# Mutating a minibinder against a Petroclostridium heavy-metal-associated domain

The target was a heavy-metal-associated domain-containing protein from Petroclostridium.

Target sequence: MSSAVFNVQGMTCGNCVDMIRSSVGAIKGVDNVKINFDNKQVKVDFNPSMVQEQEIKNTITEMGYGIK

Starting binder: SRSEEMVRIARRSGGKYAKILHARGYDASEDEEEYEKLPDTVEGLAEAMLEEFAEADELAEDPENLSEEDMKKMARGQLIAMKFMRVVAEELNN

Computed backbone of the complex, before any changes:
């Protein structure tokens, strides 16, 4: 089980946070999504045998949010 | 698979609705009663998406001219997307 932390740009509202949490949580292999709205960080716990960090990153950027 | 395709649709459309509603000062989280009334199954939520995203997507083409009623329709679309993804995630983790 692995973890990644993403610094997400454009995550400026509660609706957006809810959509990101829901969207990332629906990736097969993601076990947990924790969002720190104050510092714009999304922490994801995932099974690296089922999903790669890059796929999680792609999901977030496909929603229109930047990642540093 | 079919669930993965529907999830991609929910992400794209729901994300679009959330950004537009935020720009207009509408907070879909205030519609908690509407969220609870939505179906609790993958099948029911997928049907709701098919019925309601077409209109919400049309409204999204002219986001600066949305009435309050239009924004409520779009907010319902966002809530459907969110609940669909939550229910799918629950099934993936069972």
């Amino acid at each position: 089980m692995s973890s990644a932390v993403f610094n997400v740009q454009g995550m400026t509202c509660g609706n957006c946070v809810d959509m990101i949490r829901s969207s990332v949580g629906a990736i097969k292999g993601v076990d947990n999504v924790k969002i720190n709205f104050d510092n714009k960080q999304v922490k994801v716990d995932f099974n690296p045998s089922m999903v790669q960090e890059q796929e999680i990153k792609n999901t977030i950027t496909e929603m229109g949010y930047g990642i540093k | 698979s079919r669930s993965e395709e529907m999830v991609r649709i929910a992400r794209r459309s729901g994300g679009k609705y959330a950004k537009i509603l935020h720009a207009r000062g509408y907070d879909a989280s205030e519609d908690e009663e509407e969220y609870e009334k939505l179906p609790d199954t993958v099948e029911g939520l997928a049907e709701a998406m098919l019925e309601e995203f077409a209109e919400a997507d049309e409204l999204a083409e002219d986001p600066e001219n949305l009435s309050e009623e239009d924004m409520k329709k779009m907010a319902r679309g966002q809530l459907i997307a969110m609940k669909f993804m939550r229910v799918v995630a629950e099934e993936l983790n069972n």

All structures and binding effects here were predicted by computation, not measured at the bench.

## Step 1: p.Glu5Ala + p.Ala28Pro

In the starting binder, our first template, Glu5 made no steady contact, while the loop backbone at Ala28 hydrogen-bonded to target Asn15. The pair produced weaker predicted binding and no reliable docking. Proline lacks an amide hydrogen and restricts the backbone, which may have disturbed the loop.

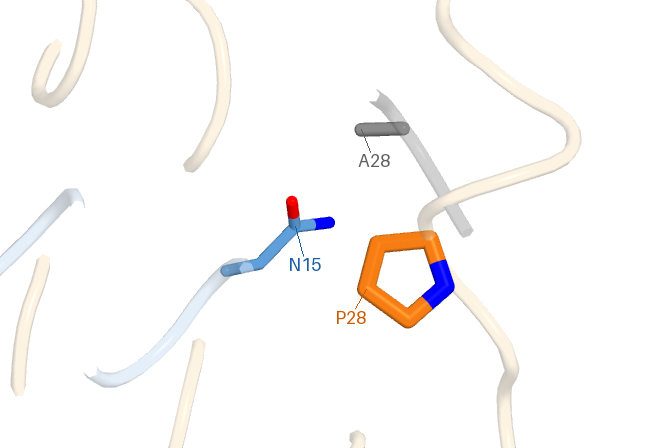
p.Ala28Pro beside target Asn15, with the old side chain gray, the new one orange and target residues blue. In every panel, a dashed line is a polar contact in that particular model; the text counts only contacts that most of the models share.

## Step 2: p.Lys19His + p.Met82Lys

Lys19, in helix 1, hydrogen-bonded to the backbone of target Met63 and lay against Tyr65; Met82, in helix 4, covered target Asp18 and Met19. This form performed worse than the template in prediction. Its placement was uncertain, and either mutation could have been responsible.

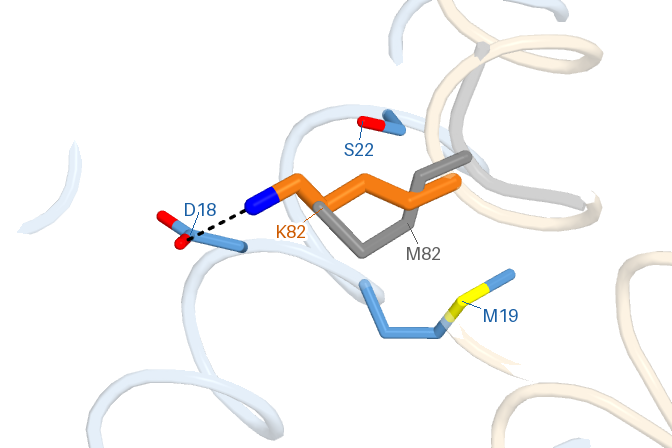
p.Met82Lys with target Asp18, Met19 and Ser22.

## Step 3: p.Met82Lys

Here Met82, over target Asp18 and Met19, changed alone. The binder was predicted to hold more loosely, with no dependable pose. This template apparently needed methionine's nonpolar contact more than a charge near the aspartate.

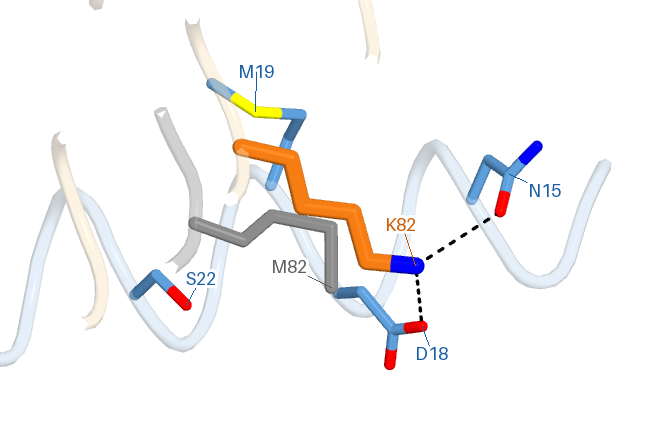
p.Met82Lys with target Asn15, Asp18, Met19 and Ser22.

## Step 4: p.Met71Lys + p.Arg86Asn + p.Val88Ala

None of these helix 4 residues had touched the target consistently. The trio produced tighter predicted binding and became the template. Asn86 hydrogen-bonded to target Ser22, plausibly because a short amide suited the nearby hydroxyl, though its contribution was not isolated. Arg11 reached target Met63, and Gln78 bonded to target Asn15, which lost its packing with Ala18 and its bonds to Tyr26 and Ala28.

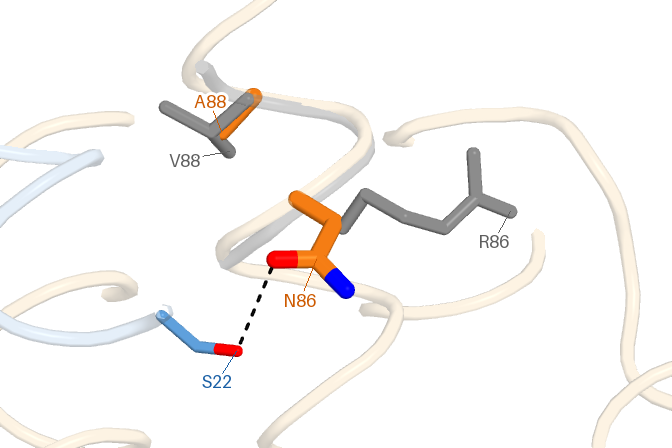
p.Arg86Asn + p.Val88Ala with target Ser22.

## Step 5: p.Ala28Pro

Ala28 now only grazed target Asn15. The proline form performed worse than the template in the model and could not be placed confidently. With little contact to lose, altered loop geometry seemed the likelier cause.

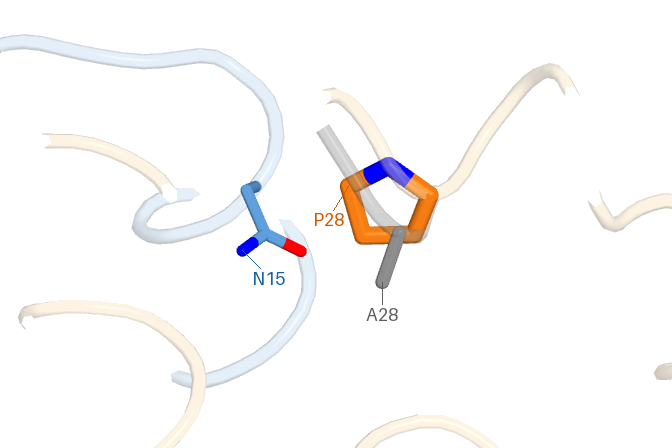
p.Ala28Pro near target Asn15, overlaid on the template's pose.

## Step 6: p.Asp27Lys + p.Gln78Ile + p.Asn93Ser

Loop residue Asp27 brushed target Asn15. In helix 4, Gln78 bonded to target Asn15 and rested on Met19, while Asn93 bonded to the backbone of target Val30. This variant was expected to bind more loosely, and its docking was unresolved. Removing both amides may have cost polar anchors.

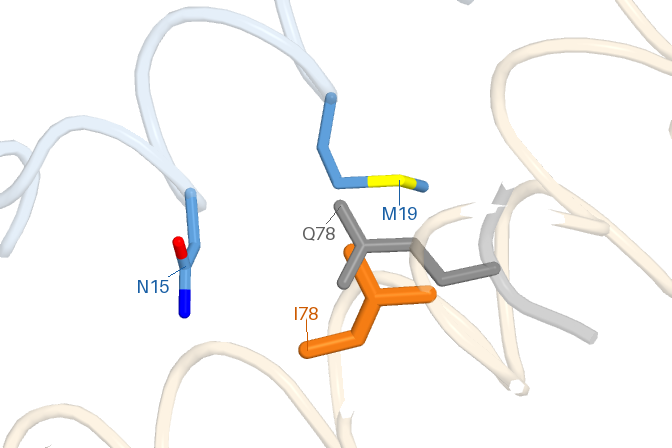
p.Gln78Ile with target Asn15 and Met19.

## Step 7: p.Gly14Ala + p.Gly15Ser + p.Lys19Ala

Both helix 1 glycines skimmed target Met19; Lys19 bonded to the target backbone at Met63 and Gly64 and lay along Gly64 and Tyr65. The result was far weaker predicted binding, without a credible pose. Alanine could not span lysine's reach, and the glycine replacements may have added crowding.

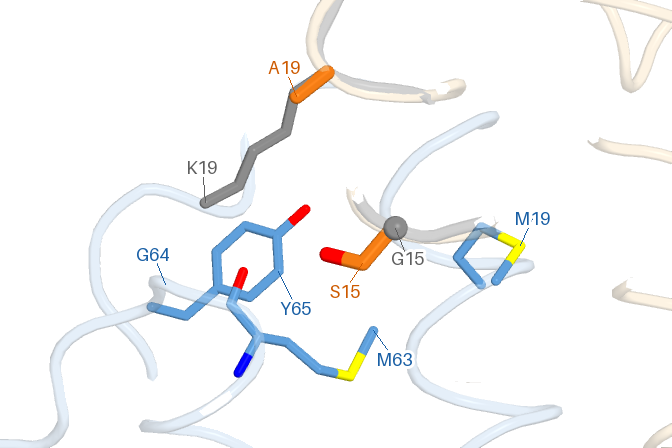
p.Lys19Ala + p.Gly15Ser with target Met19, Met63, Gly64 and Tyr65, overlaid on the template's pose.

## Step 8: p.Gly14Arg + p.Asp27Asn + p.Met85Leu

Gly14 and Asp27 lightly touched target Met19 and Asn15, respectively, whereas Met85 in helix 4 spread across target Met19, Ser22, Ser23 and Ala26. This form performed far worse than the template in prediction, yielding no trustworthy complex. Arginine may have been too large, or branched leucine less adaptable than methionine.

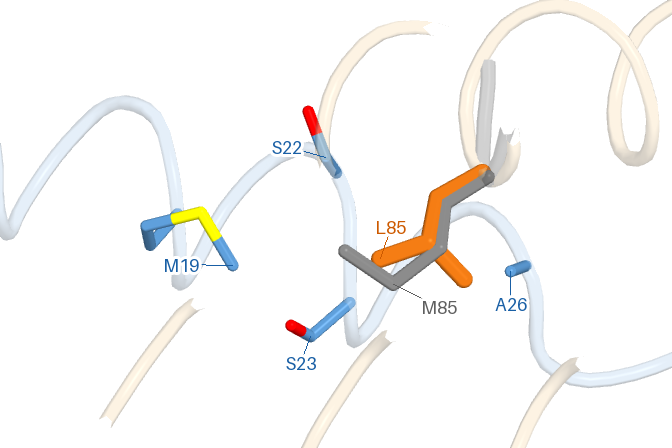
p.Met85Leu with target Met19, Ser22, Ser23 and Ala26, overlaid on the template's pose.

## Step 9: p.Tyr26Trp

Loop residue Tyr26 made only glancing contact with target Asn15. With tryptophan, the binder was modelled as holding more loosely, in no definite orientation. The contacts offered no explanation.

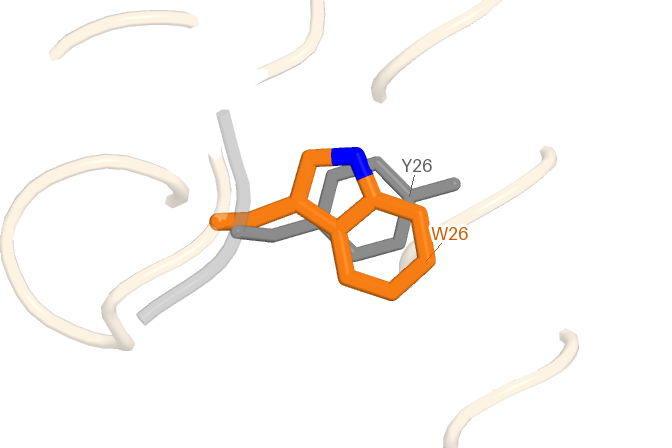
p.Tyr26Trp overlaid on the template's pose, with no target residue close enough to draw.

## Step 10: p.His22Asp

His22, in helix 1, hydrogen-bonded to target Thr12 and leaned on Cys13. Aspartate produced tighter predicted binding and was kept. It retained only the Cys13 contact, but target Asn15 regained its packing with Ala18 and its bonds to the backbones of Tyr26 and Ala28. The smaller side chain perhaps let this edge settle closer.

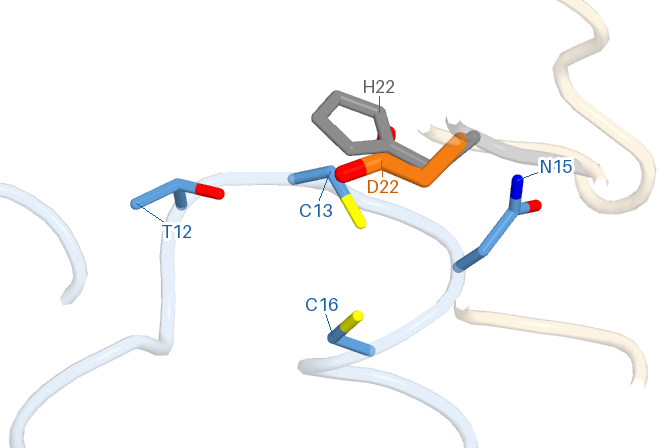
p.His22Asp with target Thr12, Cys13, Asn15 and Cys16.

## Step 11: p.Ala18Leu + p.Ala28Pro + p.Gln78Met

Ala18 in helix 1 and Gln78 both met target Asn15 and Met19, and Ala28's backbone bonded to that asparagine. This form performed better than the template in prediction and replaced it. Leu18 additionally reached target Cys16, plausibly filling nonpolar space, while Pro28 and Met78 barely made contact. Asp31 in helix 2 now bonded to target Asn15, perhaps making proline tolerable as the loop's bonds disappeared. Lys19 and Asp22 lost their packing against target Tyr65 and Cys13, respectively.

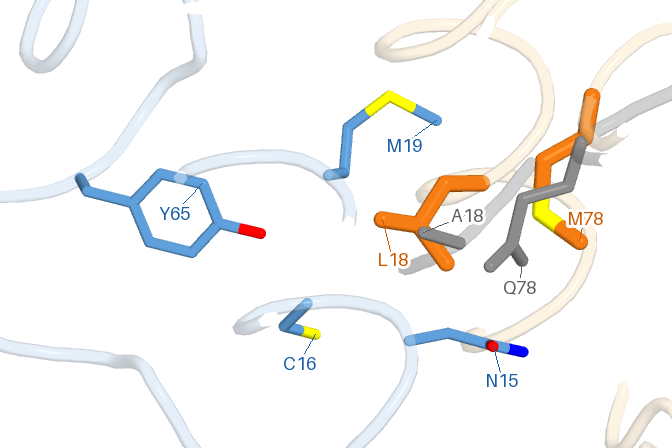
p.Ala18Leu + p.Gln78Met with target Asn15, Cys16, Met19 and Tyr65.

## Step 12: p.Leu18Ala + p.Lys19Gly + p.Ala89Val

Leu18 covered target Asn15, Cys16 and Met19, Lys19 bonded to target Met63's backbone, and Ala89 in helix 4 grazed target Gly25 and Ala26. The variant was predicted to bind far more loosely, with no convincing pose. Trimming adjacent contact residues probably undermined helix 1's grip, although valine could also have interfered.

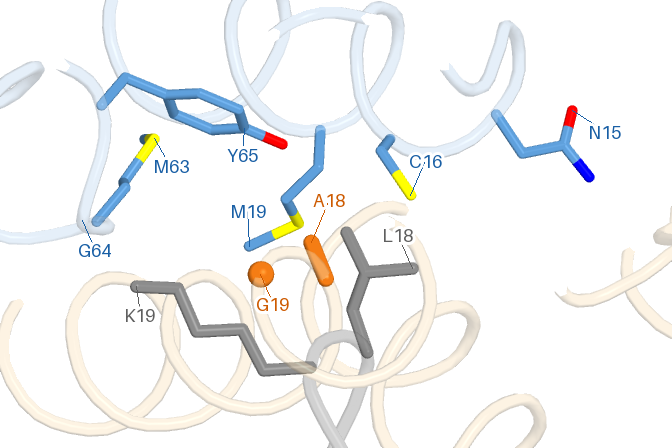
p.Leu18Ala + p.Lys19Gly with target Asn15, Cys16, Met19, Met63, Gly64 and Tyr65.

## Step 13: p.Gly15Ala + p.Lys19His

Gly15 skimmed target Met19, and Lys19 bonded to target Met63's backbone. The pair produced tighter predicted binding and was carried forward. Ala15 set its methyl against target Met63, while His19 preserved the backbone bond and recovered contact with target Tyr65. Better packing and alanine's preference for helices could both have helped.

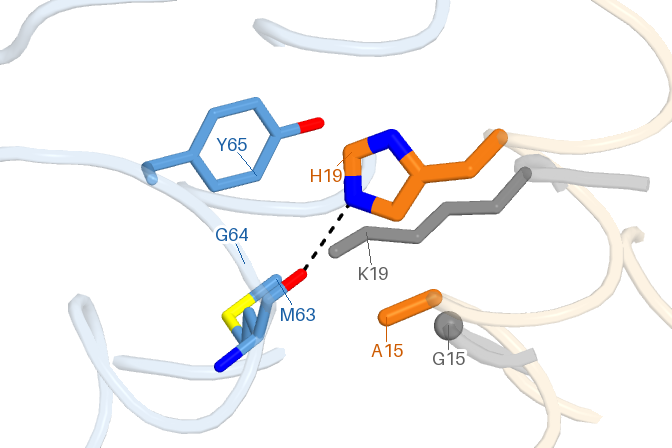
p.Lys19His + p.Gly15Ala with target Met63, Gly64 and Tyr65.

## Step 14: p.Ser3Leu + p.Leu50Tyr

Neither Ser3 in helix 1 nor Leu50 in helix 3 contacted the target steadily. This form performed better than the template in the model and succeeded it. The replacements made no steady contact either, but Asn93 gained a bond to target Ile27's backbone, suggesting an indirect effect through the binder's fold.

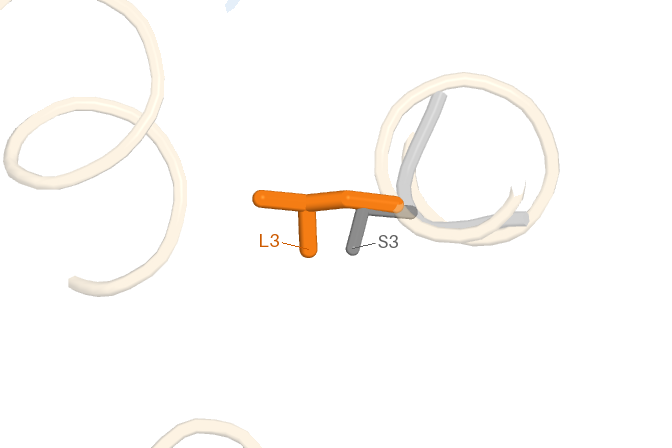
p.Ser3Leu, with no target residue close enough to draw.

## Step 15: p.Asp22Glu + p.Asp31Ile + p.Met82Lys

Asp22 brushed target Thr12 and Cys13, Asp31 bonded to target Asn15, and Met82 covered target Asp18 and Met19. The variant was expected to bind much like the template, which stayed. Glu22 remained marginal and Ile31 lost contact, while Lys82 traded target Met19 for a salt bridge to Asp18. Asp27 and Pro28 engaged target Asn15, and Glu4 met target Lys28, so gains may have offset losses.

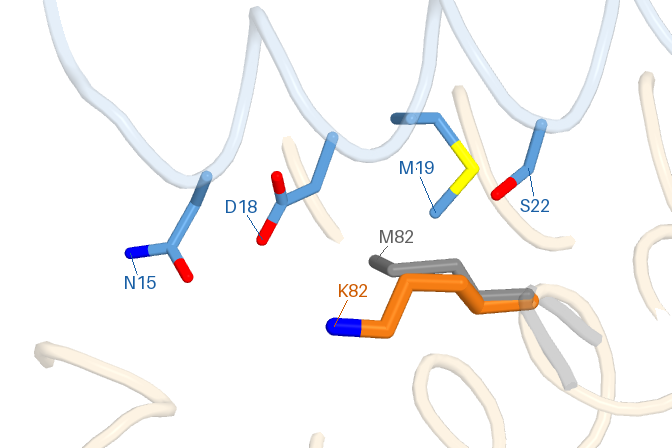
p.Met82Lys with target Asn15, Asp18, Met19 and Ser22.

## Step 16: p.Val42Ala + p.Met82Lys

Val42, in helix 3, had no steady contact; Met82 lay on target Asp18 and Met19. The pair left predicted binding essentially unaltered and was not kept. Lys82 again paired with target Asp18, and Asp31's bond to target Asn15 vanished. Lysine's cost in step 3 apparently depended on the surrounding interface.

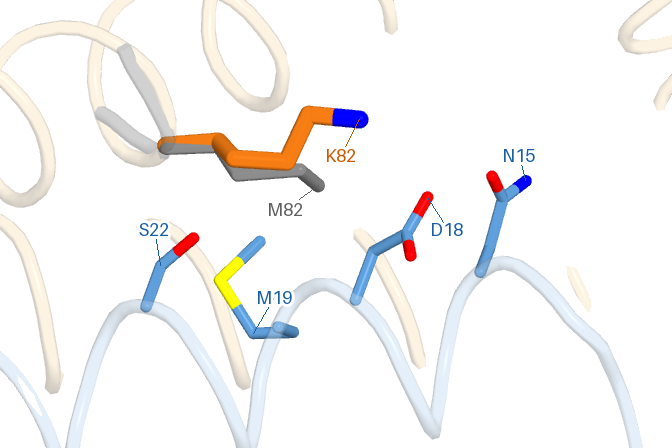
p.Met82Lys with target Asn15, Asp18, Met19 and Ser22.

## Step 17: p.Ala15Glu + p.Leu18Tyr + p.Leu92Met

Ala15 touched target Met63, Leu18 covered target Asn15, Cys16 and Met19, and Leu92 in helix 4 grazed target Ala26 and Lys28. This form performed far worse than the template in prediction. Glu15 still met target Met63 and Met92 rested on target Ala26, while Tyr18 exchanged target Met19 for Cys13 and bonded to Cys16's backbone. His19 lost target Tyr65, and Asn93 lost target Gly25 and Ile27. Extra bulk, or charge against methionine, may have shifted the binder.

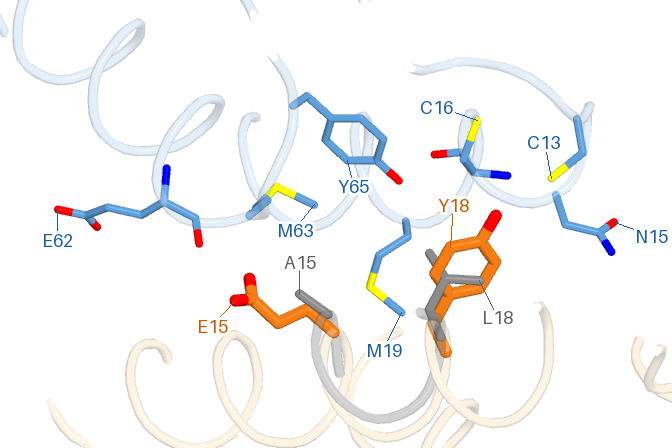
p.Leu18Tyr + p.Ala15Glu with target Cys13, Asn15, Cys16, Met19, Glu62, Met63 and Tyr65.

## Step 18: p.Val7Ala + p.Asp31Tyr

Val7, in helix 1, sat against target Ala26, and Asp31 bonded to target Asn15. The binder was predicted to hold far more loosely. Ala7 scarcely reached its partner and Tyr31 made no steady contact, although Glu4, Met78 and Leu92 gained packing on target Lys28, Met19 and Ala26, respectively. Since losing Asp31's bond had been tolerated before, valine's removal or tyrosine's bulk seemed likelier causes.

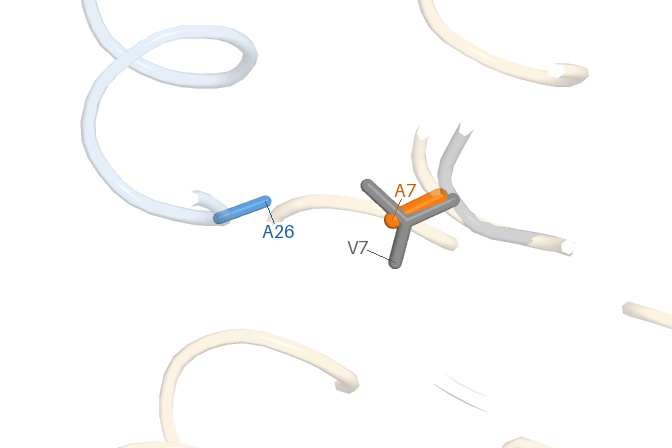
p.Val7Ala with target Ala26.

## The final design and the target's preferences

The step 14 design was the best overall, with a confidently modelled interface and far better predicted binding than the start.

Final binder: SRLEEMVRIARRSGAKYLHILDARGYDPSEDEEEYEKLPDTVEGLAEAMYEEFAEADELAEDPENLSEEDKKKMARGMLIAMKFMNVAAEELNN

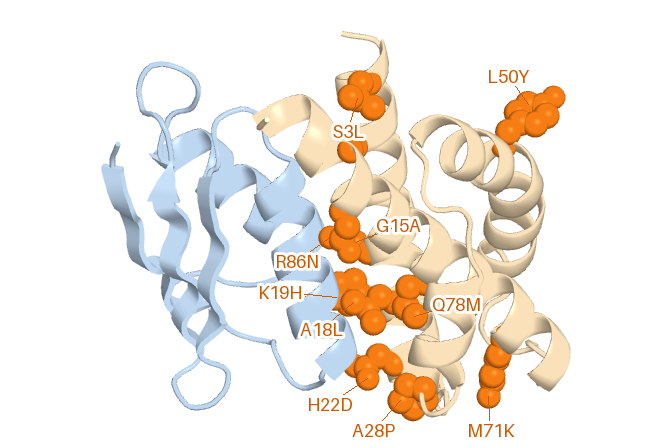
The final complex, with the target pale blue, the binder pale orange and side chains differing from the start as orange spheres.

The predictions favored an interface carried by helices 1 and 4, although most mutations came in groups, leaving individual credit uncertain. Nonpolar binder residues supplied much of the packing: Leu18 on target Asn15, Cys16 and Met19, small Ala15 on target Met63, Met85 across target Ser22, Ser23 and Ala26, and Val7 and Ala89 against that same alanine. Position 82, by target Asp18, accepted methionine or, in the later template, lysine.

Hydrogen bonds, many to the target's backbone, surrounded this packing. Arg11 reached target Ser23, His19 held target Met63 beside Tyr65, Asn86 met target Ser22, and Asn93 engaged the stretch from target Gly25 to Val30. Aspartate beat histidine at binder position 22, while Asp31's bond to target Asn15 appeared replaceable.

The predictions disfavored tryptophan at binder position 26, proline at 28 without accompanying changes, and combinations that shortened 7, stripped 19, enlarged 14, replaced Met85, or put glutamate at 15 with tyrosine at 18.